Researcher: The target is a DUF3291 domain-containing protein from Actinomycetes, and the binder is a nanobody.

Target sequence: MVVMASRFQLGRWRDVIPFLLAALQIRRQMLRSPGVVGVSLIAKPFAKTFYTLSAWNDRDALDSAVAQQPHLDVMTRFRTRTKGSVFVFWPLGGTHLPPRWDDARSRLDEEARRATPRSRSR

Starting nanobody: QVQLVESGGGMVQPGGSLRLSCAASGFTFSNDSMSWVRRAPGKGPEWVSTIRSDGTPTDYADSVKGRFTISRDNAKNTLYLQMNSLKPEDTALYYCAKPYWTFHEMGFYWGQGTQVTVSS

In silico complex, binder last:
């Protein structure tokens, strides 16, 4: 099976509540999608940041779900309103379910560092 | 370079049928799920159906169940939508869509669309 984690950062405070509401609708949609194993959301509205973690039987199940509503409409509406996004994928065996948030955040942080120079201290 | 070219649209009377095609190039078609999405006048995009990479349909929108059939021919890199018992509310610009992911972006490649008009 495949696990996907993501991090979204918004540029404007006015988008935080609309994005949160949309993310909750998408979570409900994904939980009903064929081939889903699980979906979790962490919202940090005061950092304008949202995390997702989902597990799927295969990649086709995930790709099918993202084409459906409301995800399609939300993606279209918010494409230009995110300051940045990061996606990571990895395989997970059934005996290692559920995927761990600490592992997901580590993978997201590592991928974000590859896209950003490491000398960003101070 | 990914290209998607939709064709087969036209004008039909209610109850009629059309078969849409989407010619795909620039990627390994047999590795990807594909979708049909439509946009009616004055409305946002509406998902119609999705088919898995192996040709097994995933599902249909409630508004088209029993009337539309999605299929693909991986040898010809072509996606199809058979539309039967067409209604005026099916009038829309129909797009085939391919999802893509990078480490920084999720999106869809679209064709230019093919117009379907159902009217008396």
């Amino acid at each position: 099976m495949v696990v996907m984690a993501s991090r979204f950062q918004l540029g404007r405070w006015r988008d935080v509540i609309p994005f949160l509401l949309a993310a909750l609708q998408i979570r409900r949609q994904m939980l009903r999608s064929p081939g889903v194993v699980g979906v979790s959301l962490i919202a940090k509205p005061f950092a304008k940041t949202f995390y997702t973690l989902s597990a799927w039987n295969d990649r086709d199940a995930l790709d099918s779900a993202v084409a459906q509503q409301p995800h399609l409409d939300v993606m279209t509406r918010f494409r230009t309103r995110t300051k940045g996004s990061v996606f990571v994928f990895w395989p997970l065996g059934g005996t290692h379910l559920p995927p761990r948030w600490d592992d997901a955040r580590s993978r997201l942080d590592e991928e974000a560092r590859r896209a950003t120079p490491r000398s960003r201290s101070r | 370079q990914v290209q998607l070219v939709e064709s087969g649209g036209g004008m039909v009377q209610p109850g009629g049928s059309l078969r849409l095609s989407c010619a795909a190039s620039g990627f390994t078609f047999s590795n990807d799920s594909m979708s049909w999405v439509r946009r009616a006048p004055g409305k946002g995009p509406e998902w119609v159906s999705t088919i898995r990479s192996d040709g097994t349909p995933t599902d249909y929108a409630d508004s088209v169940k029993g009337r539309f059939t999605i299929s693909r021919d991986n040898a010809k890199n072509t996606l199809y939508l058979q539309m039967n018992s067409l209604k005026p509310e099916d009038t829309a610009l129909y797009y085939c869509a391919k999802p893509y992911w990078t480490f920084h972006e999720m999106g869809f490649y679209w064709g230019q669309g093919t117009q379907v008009t159902v009217s008396s």

Where do they meet?

Modeller: Mainly along the target's largely helical stretch from D58 to T76 and its strand from S85 to F89. Numbering is sequential along each chain, without an antibody scheme. All structures and outcomes here are predicted, not measured, and real binding may differ.

Researcher: Binder R52, in CDR2, forms salt bridges with target D58 and D60. Is the nanobody a worse binder after R52->L?

Modeller: Yes, it is predicted to bind far worse, with no reliable placement on the target. Leucine cannot pair with those aspartates, which probably explains the loss. The start remains the running best.

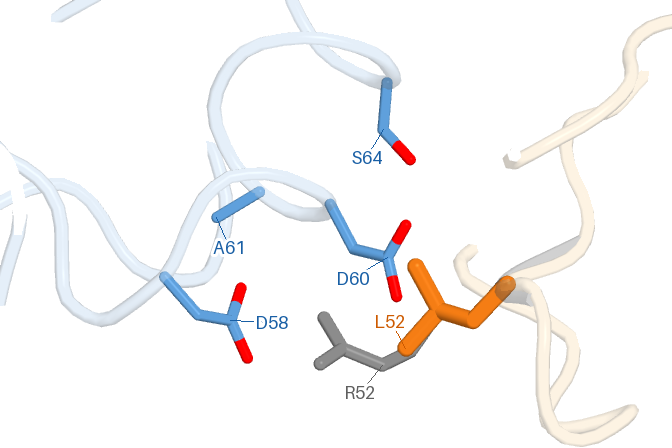
R52->L laid onto the earlier design's pose, with the old side chain gray, the new one orange, and target D58, D60, A61 and S64 blue. In every panel, a dashed line is a polar contact in that particular model; the text goes by what most predictions agree on, which may be fewer bonds.

Researcher: Binder P99, in CDR3, rests against target D63. Is the P99->H variant going to bind worse?

Modeller: Yes, far worse in the prediction, and its pose is uncertain. Histidine may be too bulky here, or the loop may need proline's rigidity.

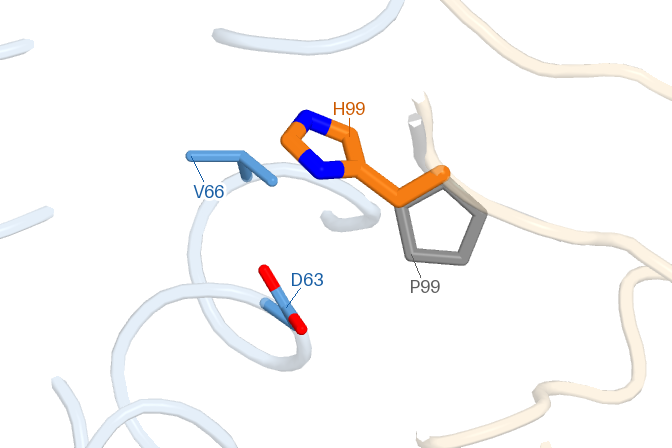
P99->H beside target D63 and V66.

Researcher: In CDR3, F103 hydrogen-bonds backbone to backbone with target F87 and lies against target E111. Does F103->K improve or worsen binding?

Modeller: It improves predicted binding and joins the running best. Lysine keeps both contacts and adds a salt bridge to E111, while binder W101 gains contact with target M4. A positive side chain probably suits the glutamate better than an aromatic ring does.

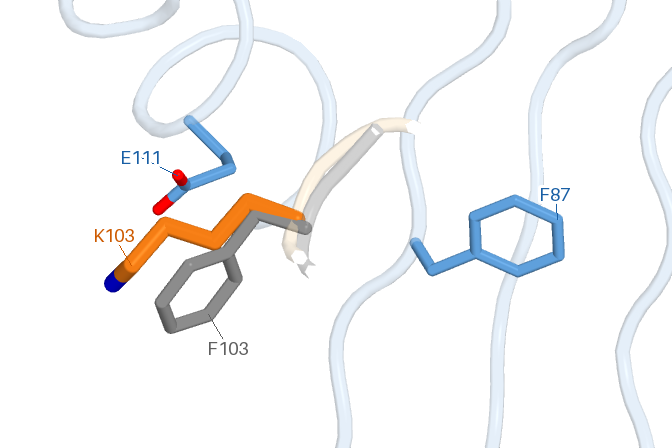
F103->K with target F87 and E111.

Researcher: P57, in CDR2, has no consistent contact with the target. Tell me whether P57->H affects binding.

Modeller: It seems to: modelled binding improves, and the mutation is carried forward. Histidine only grazes target P34, but binder S33 gains packing and a hydrogen bond with target S64, and binder R52 now meets target A61. The benefit may come from the neighbouring loops settling differently.

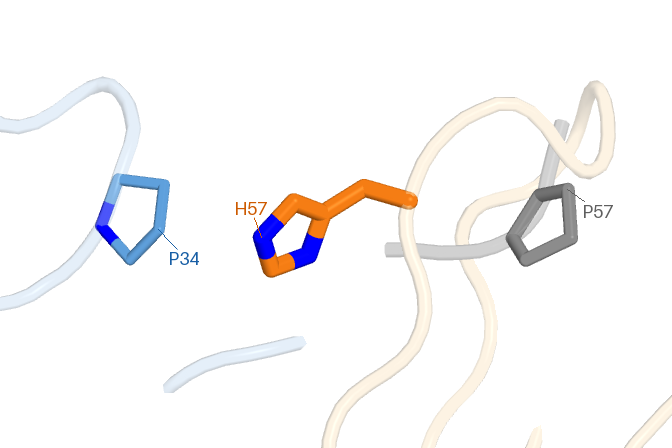
P57->H near target P34.

Researcher: Binder R52 now lies against target D60 and A61, with a salt bridge to D60. How would you describe the impact of R52->S?

Modeller: Strongly negative, by prediction, with no dependable pose. Serine is polar, but it lacks arginine's reach and charge, so polarity alone seems insufficient.

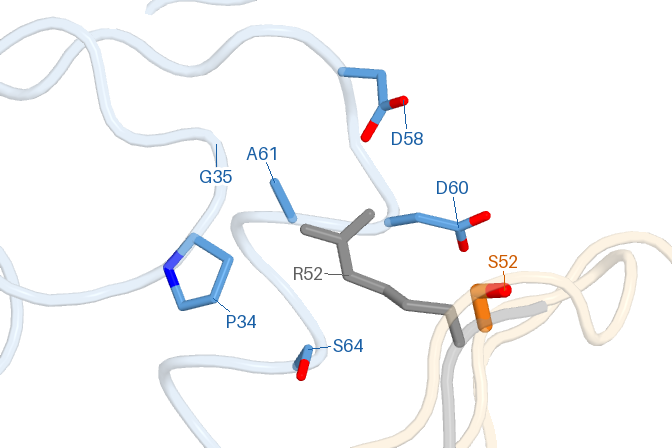
R52->S among target D58, D60, A61 and S64.

Researcher: T102, in CDR3, just brushes target F87. Classify T102->Q as affinity-enhancing, affinity-reducing or neutral.

Modeller: Sharply affinity-reducing, as computed, and no convincing complex emerges. Threonine's faint contact does not explain so large a loss.

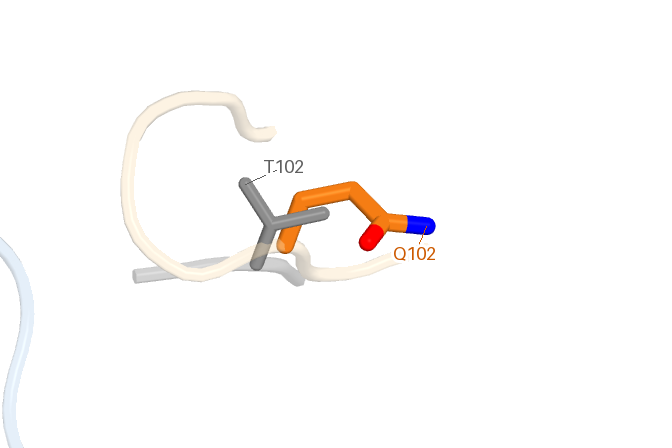
T102->Q, with no target residue close enough to draw.

Researcher: Back at binder P99, against target D63: does the nanobody bind worse after P99->R than the running best does?

Modeller: Yes, it is expected to bind far worse, and its placement is unresolved. Arginine could in principle pair with aspartate, yet it fares as histidine does. That suggests space or loop shape matters more here than charge.

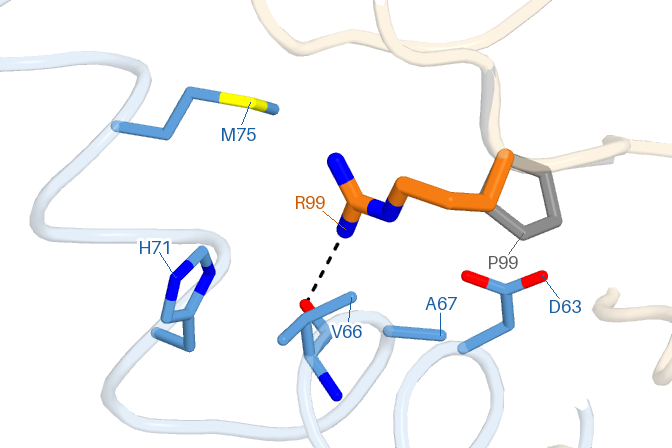
P99->R with target D63, V66, A67, H71 and M75.

Researcher: N31, in CDR1, makes glancing contact with target D60. Is the N31->Y variant going to bind worse?

Modeller: No, about equally in the prediction, so asparagine stays. Tyrosine finds no lasting partner on the target, which probably leaves its ring with little to contribute.

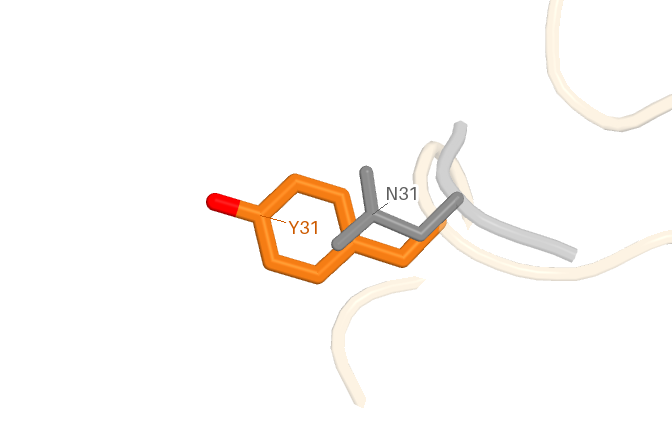
N31->Y, with no target residue within drawing range.

Researcher: Can you tell me whether N31->K, at that same position near target D60, improves or worsens binding?

Modeller: Neither; the prediction looks neutral, and it is not kept. Lysine only skims D60, and although binder S33 gains hydrogen bonds to that aspartate, they bring no clear benefit. Binder position 31 seems peripheral.

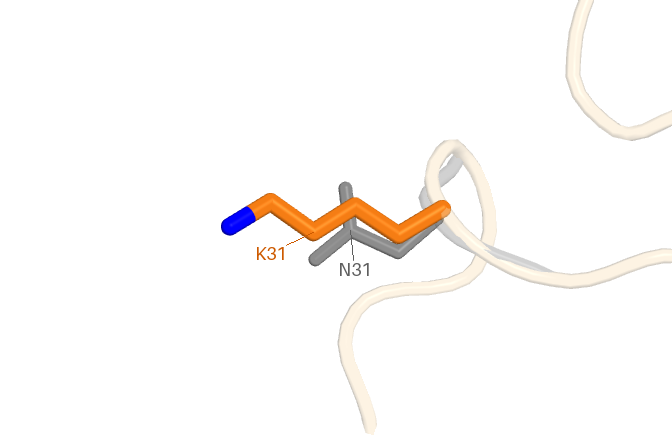
N31->K, with no target residue near enough to show.

Researcher: S33, in CDR1, hydrogen-bonds to target D60 through its own backbone. It also sits against target S64 and bonds to that residue's backbone. Does S33->Y affect binding?

Modeller: It seems to: predicted binding weakens greatly, leaving no trustworthy pose. Serine lies close to the target helix, where a tyrosine ring probably has no room.

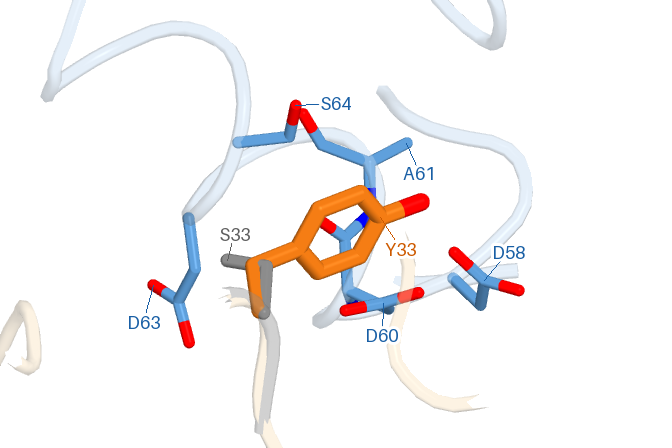
S33->Y laid onto the earlier design's pose, with target D60, D63 and S64.

Researcher: F108, in CDR3, nestles against target V66, A67, L72 and M75. What is the impact of F108->I on binding?

Modeller: Very negative, according to the model, which cannot place this variant reliably. Isoleucine is also hydrophobic, but its shorter, branched shape probably cannot cover this nonpolar patch as the ring does.

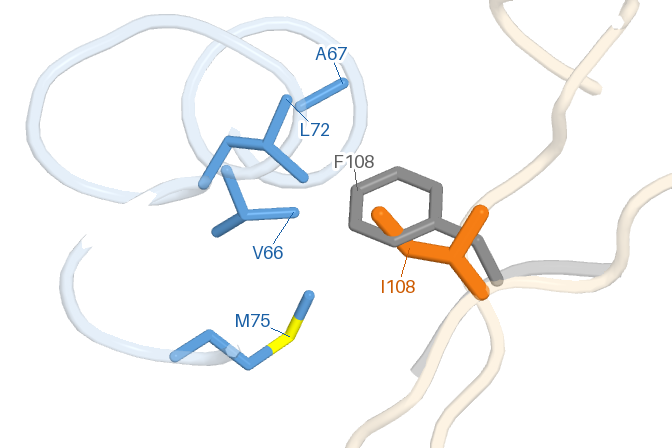
F108->I with target V66, A67, L72 and M75.

Researcher: D32, in CDR1, sits near target D63, which is also negatively charged. Is D32->H affinity-enhancing, affinity-reducing or neutral?

Modeller: Affinity-enhancing, as predicted, and it enters the running best. Histidine makes only marginal contact with target D60, so the gain more likely comes from relieving repulsion than from a new interaction.

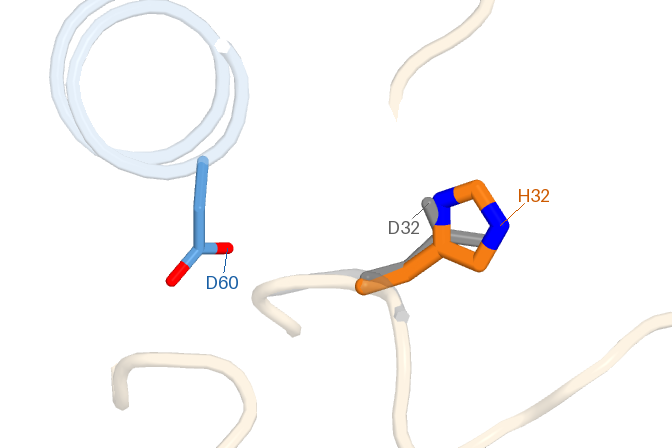
D32->H near target D60.

Researcher: In this background, binder R52 forms salt bridges with target D58 and D60 and touches target A61. Is the nanobody a worse binder after R52->S than the running best is?

Modeller: Yes, it is again predicted to bind far worse, without a settled pose. Removing the negative charge at binder position 32 apparently does not make arginine's salt bridges dispensable.

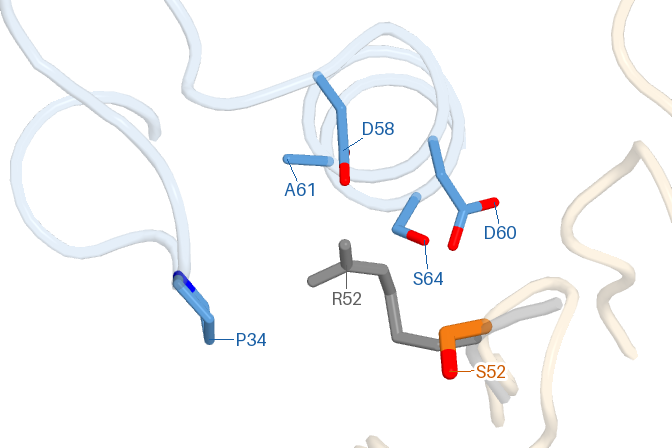
R52->S with target P34, D58, D60, A61 and S64.

Researcher: E105, in CDR3, lightly touches target S85 and F87. Is the E105->Y variant going to bind worse?

Modeller: No, computed binding is about equal, so glutamate stays. Tyrosine lies against target R79 and hydrogen-bonds to it, but this may merely replace glutamate's longer-range attraction to that arginine.

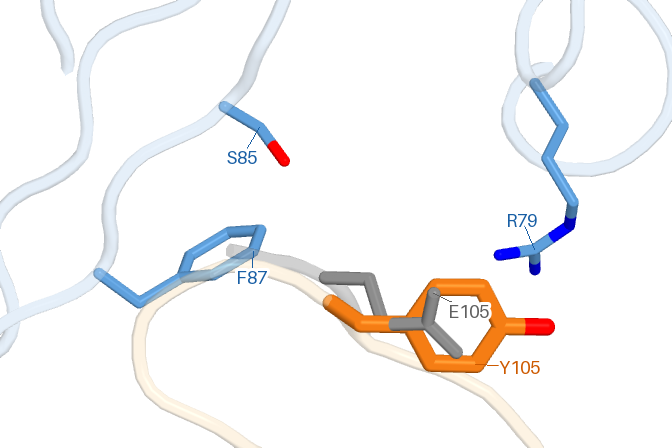
E105->Y with target R79, S85 and F87.

Researcher: W101, in CDR3, contacts target M4, L62, V66, F87 and F89 and hydrogen-bonds to target D63. Does W101->F improve or worsen binding?

Modeller: It worsens predicted binding, so tryptophan stays. Phenylalanine retains L62, F87 and F89 but loses M4, V66 and the hydrogen bond. Binder F108 also loses target V66, while binder E105 gains a salt bridge to target R79. The pocket appears to favor tryptophan's larger ring system and its NH donor.

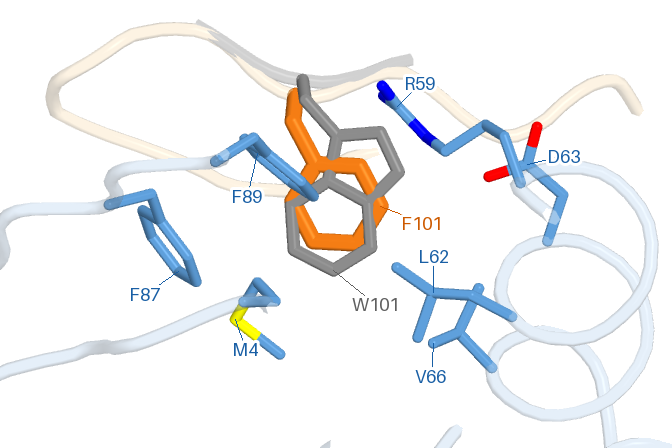
W101->F among target M4, L62, D63, V66, F87 and F89.

Researcher: Which candidate is best overall?

Modeller: The one carrying D32->H/P57->H/F103->K. It is predicted to bind far better than the start, with moderate confidence in its interface.

Its sequence: QVQLVESGGGMVQPGGSLRLSCAASGFTFSNHSMSWVRRAPGKGPEWVSTIRSDGTHTDYADSVKGRFTISRDNAKNTLYLQMNSLKPEDTALYYCAKPYWTKHEMGFYWGQGTQVTVSS

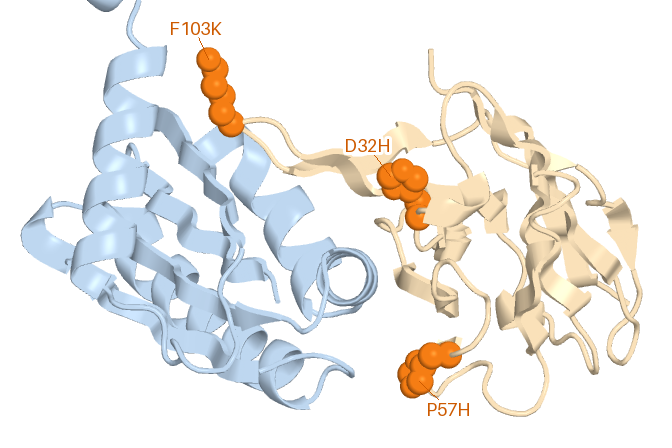
The whole final complex, with the target pale blue, the binder pale orange, and side chains that differ from the start as orange spheres.

Researcher: What does this target want from a binder?

Modeller: The predictions favor charges that suit the acidic patch of target D58, D60 and D63: arginine at binder position 52, and histidine over aspartate at 32. They also favor lysine at 103, near target E111, though that salt bridge is absent from the final model, and histidine at 57, which there rests on target P34.

The hydrophobic surface is best served by large aromatics, with binder W101 between the target's helix and strand, and binder F108 over target V66, A67, L72 and M75. Binder K103 and H104 make backbone hydrogen bonds along the strand. Framework V37 and W47 add packing, though no candidate tests them.

In the binder, the predictions argue against shrinking R52, W101 or F108, or putting larger side chains in place of S33, P99 or T102. Positions 31 and 105 tolerate the mutations tried, with no expected gain in binding.